Side-chain swaps in a nanobody against a Gemella DUF1292 domain-containing protein

Target, the Gemella DUF1292 domain-containing protein (possibly one domain of it): MISEKFKEYIFIDEENDIIKGRMVRYRFPNGYGASVIEGEDSYGLELLVLEFSESDYGDTATEFTDDVMGFIDDEELDEILERISRLGEDGKEDS

Starting nanobody: QVQLQESGGGLVQAGGSLRLSCAASGSTSGISFMGWYRQAPGKEREFVAGINSHGSTYYADSVKGRFTISRDNDTVYLQMNSLKPEDTAVYYCAARALLSSVRSLFTEYWGQGTQVTVSS

Here is the predicted structure of the unmutated complex.
């Protein structure tokens, strides 16, 4: 659950008794980030996309998803974090 | 777009085996996860088994040790052994694809389902 590629963007890394596991939060310069958890009842890593428009802790980025993405391993985590770090890049048309 | 086609359902006696297949076609390069869900009459759809693009597998507790998920390219298989009447359900294949869009991170695709009936 720690991305070597993106570890410099970690701003929270804590054990959480409610989920009985670990929570790691990433914040990127583009104003988005991710909350990544792995707990007793999770299927692999679970990820929620964050936005930081109103708090430094982060809020759910409901523009992109309002649900947790599960079934993530460490390799897929790097790919997802890369995509989140590029959100809002390039004002040109999507295909 | 991605289309999912399930096959392999049917009627089997308790203790028997079935093998489900789910073939993905179309723009499949972005698929990061494929899996099986099931829904019995009057119940909510529940997760059964899944496999990600790196080969990691996941199972619901109710099927561990009896079901095995595997993948060959864009086709996912669910080997179901030691079947019980409680396994009777419509089995749905689902896939998650990661997108490159600045407006959406992923999308999900669903098959139409295949009936599995386990008789005593």
């Amino acid at each position: 659950m720690i991305s070597e590629k993106f570890k410099e963007y970690i701003f929270i890394d804590e054990e959480n008794d409610i989920i009985k596991g670990r929570m790691v939060r990433y914040r990127f310069p583009n104003g988005y980030g991710a909350s990544v958890i792995e707990g007793e009842d999770s299927y692999g890593l679970e990820l929620l996309v964050l936005e930081f428009s109103e708090s430094d802790y982060g809020d759910t980025a409901t523009e992109f998803t309002d649900d947790v993405m599960g079934f993530i391993d460490d390799e897929e985590l790097d790919e997802i974090l890369e995509r989140i770090s590029r959100l809002g890049e390039d004002g040109k048309e999507d295909s | 777009q991605v289309q999912l086609q399930e096959s392999g359902g049917g009627l089997v006696q308790a203790g028997g085996s079935l093998r489900l297949s789910c073939a993905a076609s179309g723009s499949t390069s972005g698929i990061s996860f494929m899996g099986w869900y099931r829904q019995a009459p009057g119940k909510e759809r529940e997760f059964v088994a899944g496999i990600n693009s790196h080969g990691s597998t996941y199972y619901a507790d109710s099927v561990k040790g009896r079901f095995t998920i595997s993948r060959d390219n864009d086709t996912v298989y669910l080997q179901m052994n030691s079947l019980k009447p409680e396994d009777t359900a419509v089995y749905y294949c689902a896939a998650r694809a990661l997108l490159s869009s600045v407006r959406s991170l992923f999308t999900e695709y669903w098959g139409q389902g295949t009936q599995v009936t386990v008789s005593s």

The site combined an acidic patch (target Asp73, Glu75 and Glu76), a largely hydrophobic surface (Tyr43, Met69, Phe71, Ile80 and Ile84), and Arg83 with the loop beyond it. The nanobody met it with all three CDRs and framework Phe47. Numbering is sequential along each chain, not by an antibody scheme.

All structures and binding changes here were computed, not measured. Each variant carried swaps in the nanobody and was compared with the running best, initially the starting sequence.

1. With H54N, L99Y and L105W, the modelled interaction got weaker. In CDR3, Trp105 reached more of the target than leucine had, adding Val49, Ile80 and a hydrogen bond to the Phe64 backbone. In CDR2, however, Asn54 lost the histidine's packing on target Glu75 and Glu76, which may have outweighed that gain.

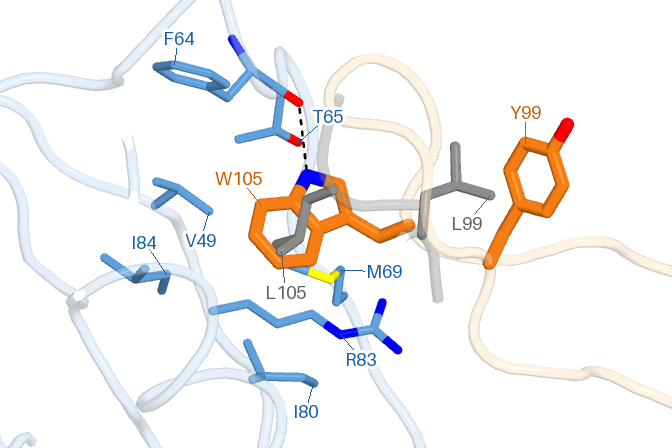
L105W and L99Y near target Phe64, Met69, Ile80 and Arg83, with old side chains gray, new ones orange and target residues blue. Here and below, any dashes link polar atoms that lie close in one sampled model; the text follows the consensus of the predictions, so the two can differ.

2. F33Y with L105I was strongly disfavored by the calculation. Phe33 in CDR1 had rested against target Phe71, and Leu105 against target Met69, Arg83 and Ile84. No reliable binding mode emerged, so neither the added hydroxyl nor the altered branching could be singled out.

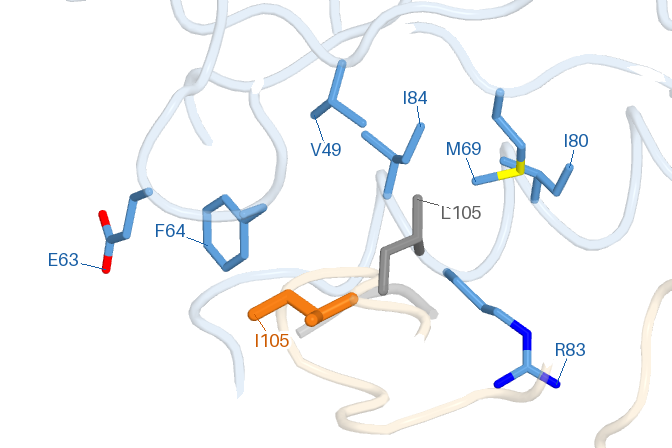
L105I laid onto the earlier design's pose, near target Met69, Arg83 and Ile84.

3. For F33W and Y58P, the predicted effect was strongly negative, and the complex could not be placed with confidence. Both original rings had touched target Phe71, and Tyr58 also met target Tyr43. Proline removed one ring and may have distorted the CDR2 strand, while tryptophan may have crowded the cluster.

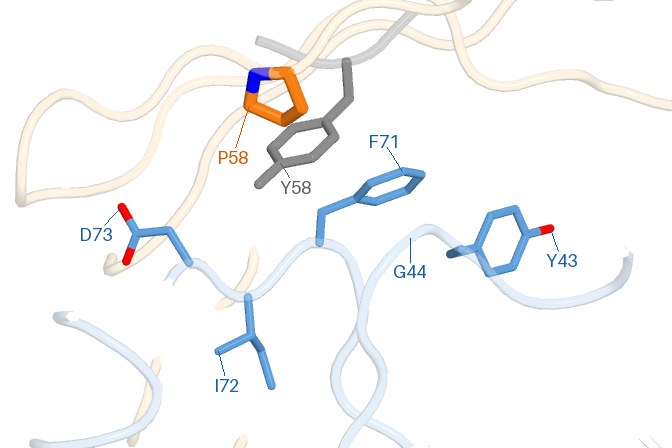
Y58P near target Tyr43, Gly44 and Phe71.

4. Y58W, V102P and F106Y made the modelled interaction stronger, and this variant became the running best. Trp58 kept target Tyr43 and Phe71 and added Gly44. Where valine had only grazed the target loop, Pro102 packed on its Glu89 and formed a backbone hydrogen bond with Gly88, perhaps by stiffening CDR3. Tyr106 retained target Met69 and added a hydrogen bond to Thr65. Any of the three could have contributed.

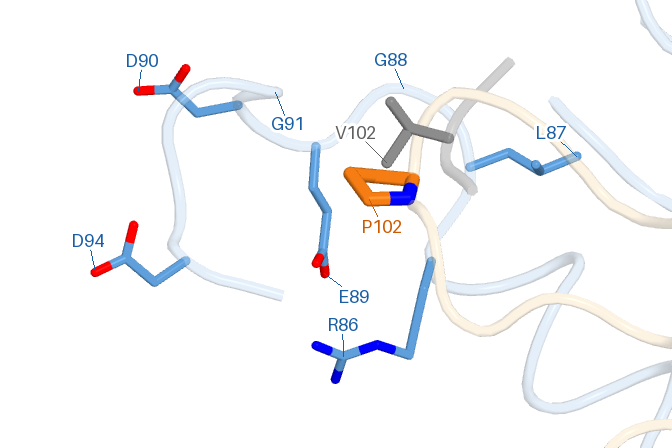
V102P beside target Leu87, Gly88 and Glu89.

5. The calculation disfavored L98Q with L99Y. Leu98 had packed against target Ile80 and Arg83, a contact that polar glutamine largely gave up. Tyr99 kept the backbone hydrogen bond to target Arg83, but Pro102 lost its hold on the target loop, suggesting that CDR3 had loosened.

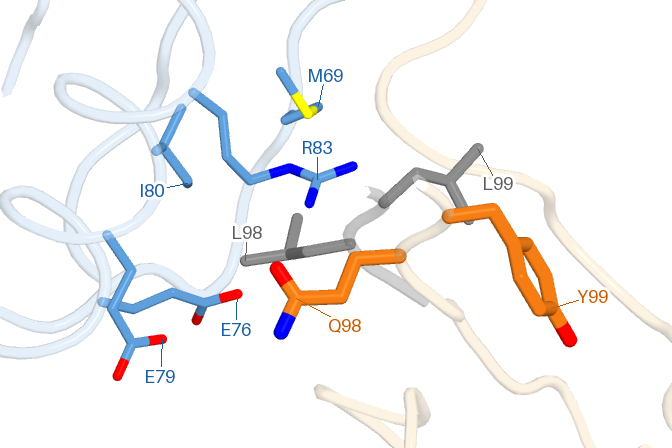
L98Q and L99Y near target Glu79, Ile80 and Arg83.

6. F33I and N52R had a strongly negative predicted effect and left no dependable pose. Isoleucine removed a ring from beside target Phe71, and arginine replaced the asparagine that hydrogen-bonded to target Asp73. Despite its complementary charge, arginine may have been too long for this space.

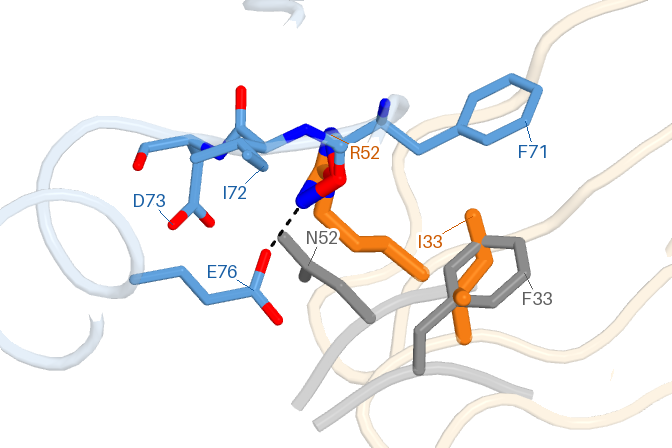
N52R and F33I near target Phe71, Asp73 and Glu76.

7. S32Q with L99H was favored by the calculation and was carried forward. Gln32 in CDR1 kept the serine's hydrogen bond to target Glu76, packed against that residue and, being longer, also bonded to the target's Phe71 backbone. Nanobody Asn52 gained a bond to the same glutamate, while Arg96 lost its salt bridge there. His99 preserved the backbone bond to target Arg83, so the contacts pointed more toward Gln32, although neither swap was tested alone.

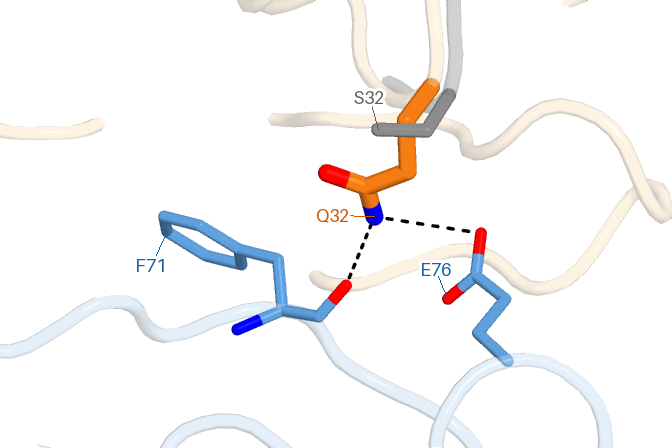
S32Q with target Phe71 and Glu76.

8. After Q32P, Y59S and P102N, the modelled interaction was much weaker. Pro32, lacking a hydrogen-bond donor, gave up both of the glutamine's bonds, and Asn102 lost the backbone bond to target Gly88. Nanobody position 59 was peripheral with either residue, making the other two swaps likelier causes.

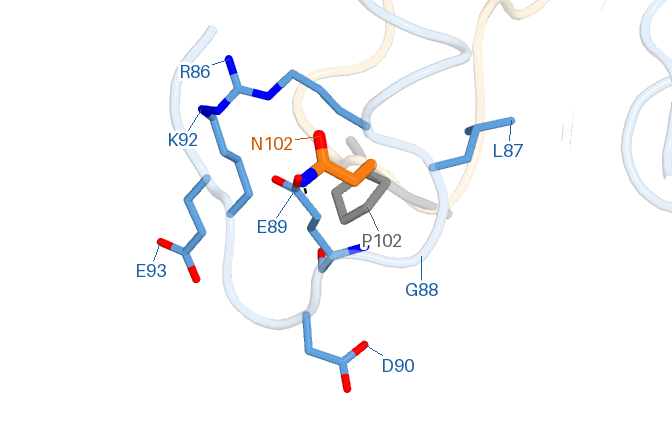
P102N near target Leu87, Gly88 and Glu89.

9. W58S and S100T weakened the modelled interaction considerably. Ser58 still touched target Phe71 but no longer covered Tyr43 or Gly44. Thr100, like the serine before it, only brushed target Arg83, so loss of the broad aromatic surface was the more plausible explanation.

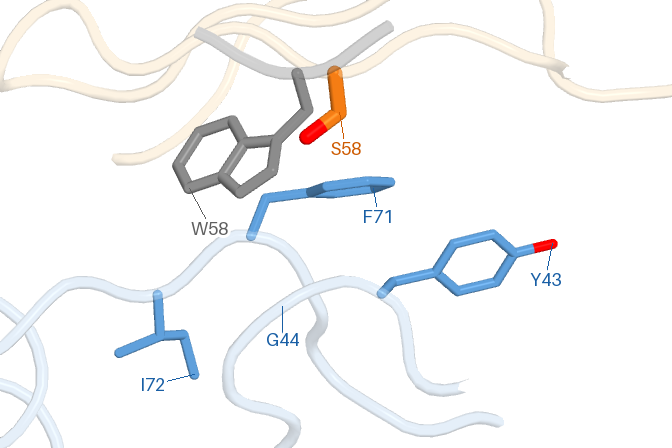
W58S near target Tyr43, Gly44 and Phe71.

10. The predicted effect of N52G with S56D was large and negative. Glycine abolished the asparagine's hydrogen bonds to target Asp73 and Glu76. Asp56 replaced another hydrogen bond to target Asp73 with a nearby negative charge, which probably repelled it.

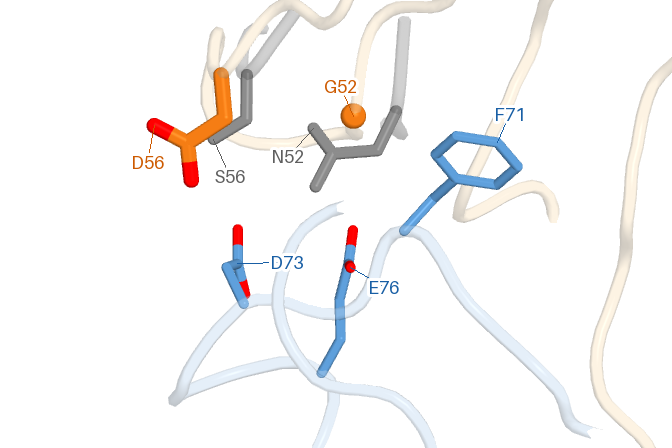
N52G and S56D near target Asp73 and Glu76.

11. N52D, R96N and L105Y were heavily disfavored by the calculation, which found no credible pose. Asp52 put an acid where an amide had bonded to two target carboxylates. Asn96 shortened the arginine that had reached target Met69 and the Gly70 backbone, and Tyr105 brought a polar ring to the leucine's place beside target Ile84. Their separate effects remained unknown.

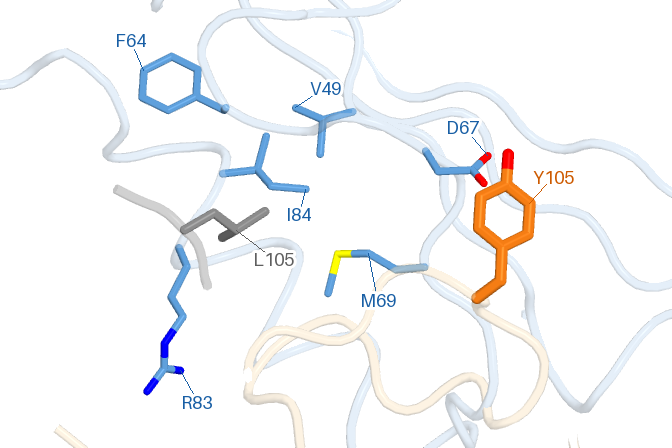
L105Y laid onto the earlier design's pose, near target Met69, Arg83 and Ile84.

12. With S56D, L98W and L105V, the modelled interaction became far weaker. Asp56 again sat close to the like charge of target Asp73, and the shorter Val105 lost target Arg83 and Ile84. Trp98 added packing on target Met69 and Ile80, but neighboring His99 lost its backbone bond to the target's Arg83.

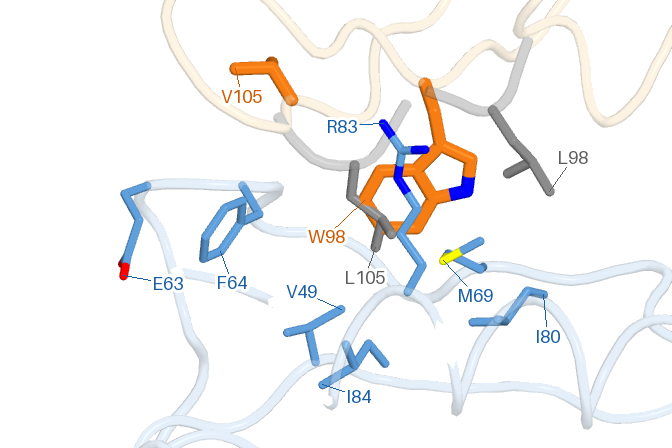
L98W and L105V near target Met69, Ile80, Arg83 and Ile84.

13. L98Y, S104A and L105I gave a strongly negative predicted effect, and the binding pose moved. Tyr98 gained a hydrogen bond to target Glu79, Ile105 traded target Arg83 and Ile84 for Met69 and Leu87, and Ala104 lost only marginal contacts. The bonds from nanobody Pro102 and Tyr106 to the target disappeared, suggesting that the repacking had displaced CDR3.

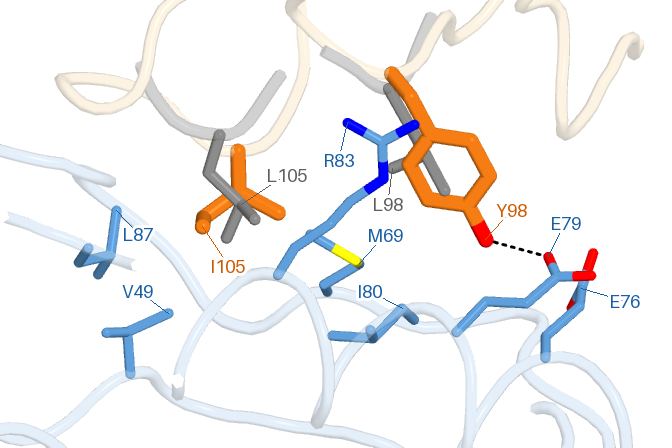
L105I and L98Y near target Met69, Glu79, Arg83 and Leu87.

14. The calculation strongly disfavored F33Q with P102F. Gln33 still touched target Phe71, and Phe102 kept the backbone bond to target Gly88 while adding one to Asp90, although Gln32 lost its bond to the target backbone. These contacts did not explain so large a drop; the loss of ring-to-ring packing or of proline's rigidity might have.

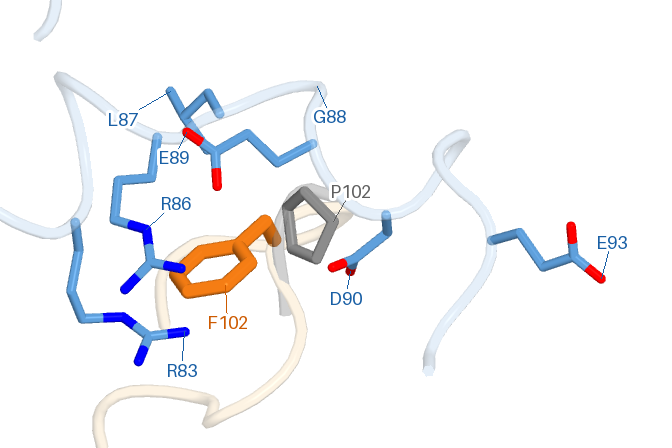
P102F near target Arg86, Gly88, Glu89 and Asp90.

15. N52I, R96M and S100D left the modelled interaction much weaker. Asp100 formed a salt bridge with target Arg83, but nonpolar Ile52 could not bond to target Asp73 or Glu76, and Met96 lost the arginine's contacts with target Met69 and Gly70. Nanobody Gln32 and Ser56 also lost their hydrogen bonds, consistent with a wider collapse of the polar network.

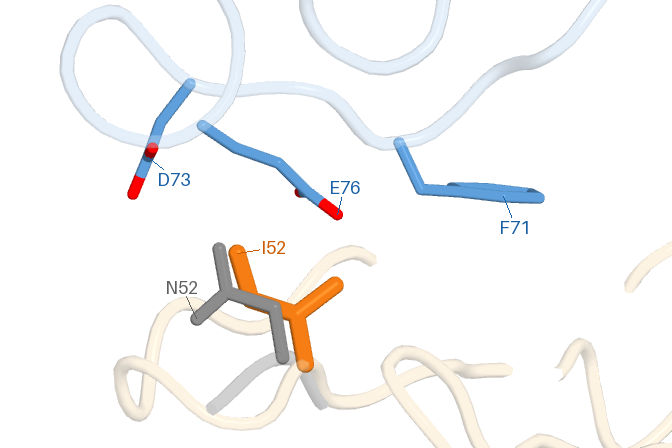
N52I near target Phe71, Asp73 and Glu76.

16. For S56M with S100D, the predicted effect was positive, and the variant became the running best. Asp100 again turned a glancing contact with target Arg83 into a salt bridge, this time with Asn52 and Arg96 retained. Met56 packed on target Asp73 instead of hydrogen-bonding to it, while nanobody His54 gained such a bond and Ser53 bonded to target Glu76. The gain could not be divided between the swaps.

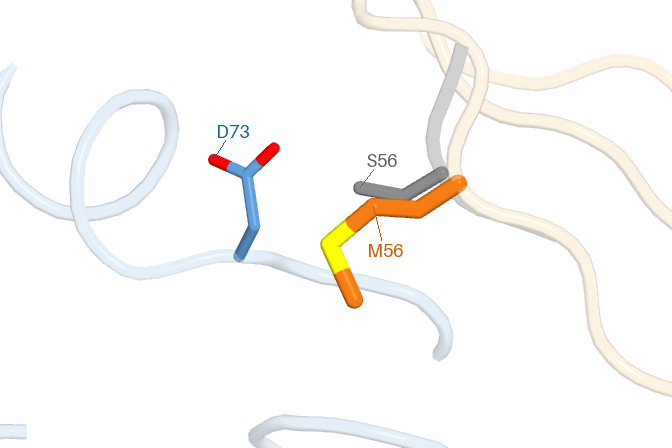
S56M beside target Asp73.

17. Q32K and P102L made the modelled interaction substantially weaker. Lys32 formed a salt bridge with target Glu79 but gave up the bonds to Glu76 and the Phe71 backbone, and nanobody Asn52 and Ser53 lost bonds to the same Glu76. Leu102 lost the backbone bond to target Gly88. Added charge pairing apparently did not compensate.

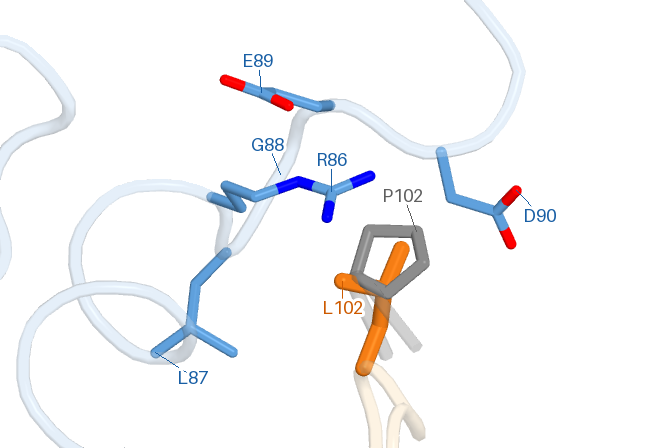
P102L near target Leu87, Gly88 and Asp90.

18. S53T with H54W was markedly disfavored by the calculation. Thr53 lost the serine's bonds to target Glu76, and Trp54 kept packing on target Glu75 and Glu76 but let go of Asp73. Nanobody Gln32 and Asn52 also lost their bonds to target Glu76, suggesting that the extra bulk disturbed a closely fitted network.

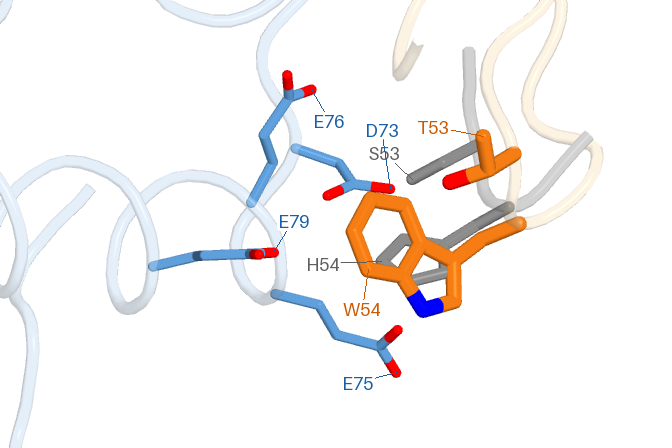
H54W and S53T near target Asp73, Glu75 and Glu76.

19. The predicted effect of H54K and Y106N was strongly negative. Although positively charged, Lys54 merely packed on target Asp73, losing the histidine's hydrogen bond there and its contacts with Glu75 and Glu76. Asn106 was probably too short to replace tyrosine, as it lost target Thr65 and only skimmed Met69.

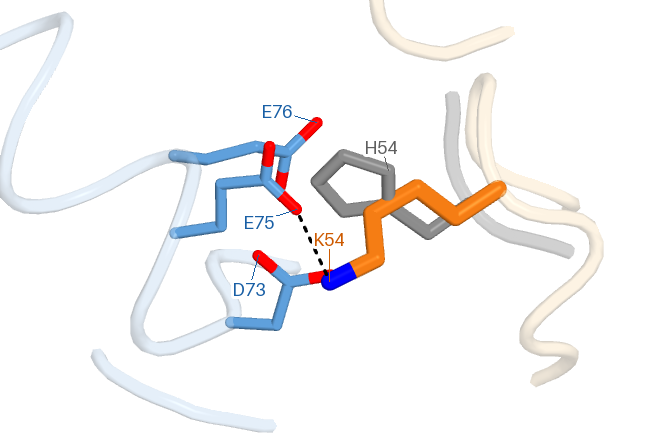
H54K near target Asp73, Glu75 and Glu76.

The best design overall was variant 16, which carried S32Q, S56M, Y58W, L99H, S100D, V102P and F106Y. Its pose was predicted with confidence, and its modelled interaction was far stronger than that of the starting nanobody.

Final sequence: QVQLQESGGGLVQAGGSLRLSCAASGSTSGIQFMGWYRQAPGKEREFVAGINSHGMTWYADSVKGRFTISRDNDTVYLQMNSLKPEDTAVYYCAARALHDSPRSLYTEYWGQGTQVTVSS

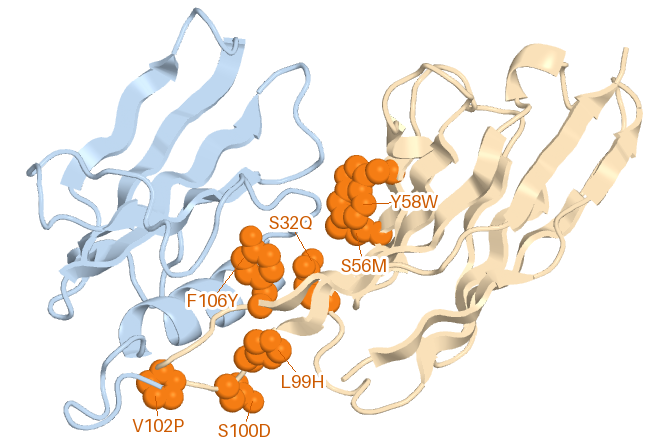
The final complex, with the target pale blue, the nanobody pale orange and side chains differing from the start as orange spheres.

Because swaps were always made together, preferences at single positions remained inferences. The predictions favored aromatic nanobody residues (Phe33, Phe47 and Trp58) around target Phe71 and Tyr43. At target Asp73 and Glu76, they favored uncharged hydrogen-bonding side chains (Gln32, Asn52, Ser53 and His54), with Met56 packed alongside. In CDR3, they favored Leu98 and Leu105 against target Ile80, Arg83 and Ile84, with Asp100 and the backbone of residue 99 engaging that arginine. Nanobody Arg96 and Tyr106 bonded to target Gly70 and Thr65, respectively, and Pro102 met the target's Gly88 backbone.

The predictions argued against acids at nanobody positions 52 and 56, long cationic side chains at 32, 52 and 54, and removal of the ring at 58 or 106. Every variant that replaced Phe33, Asn52, His54, Arg96, Leu98, Pro102 or Leu105 was disfavored by the calculation, even when the new residue made additional contacts.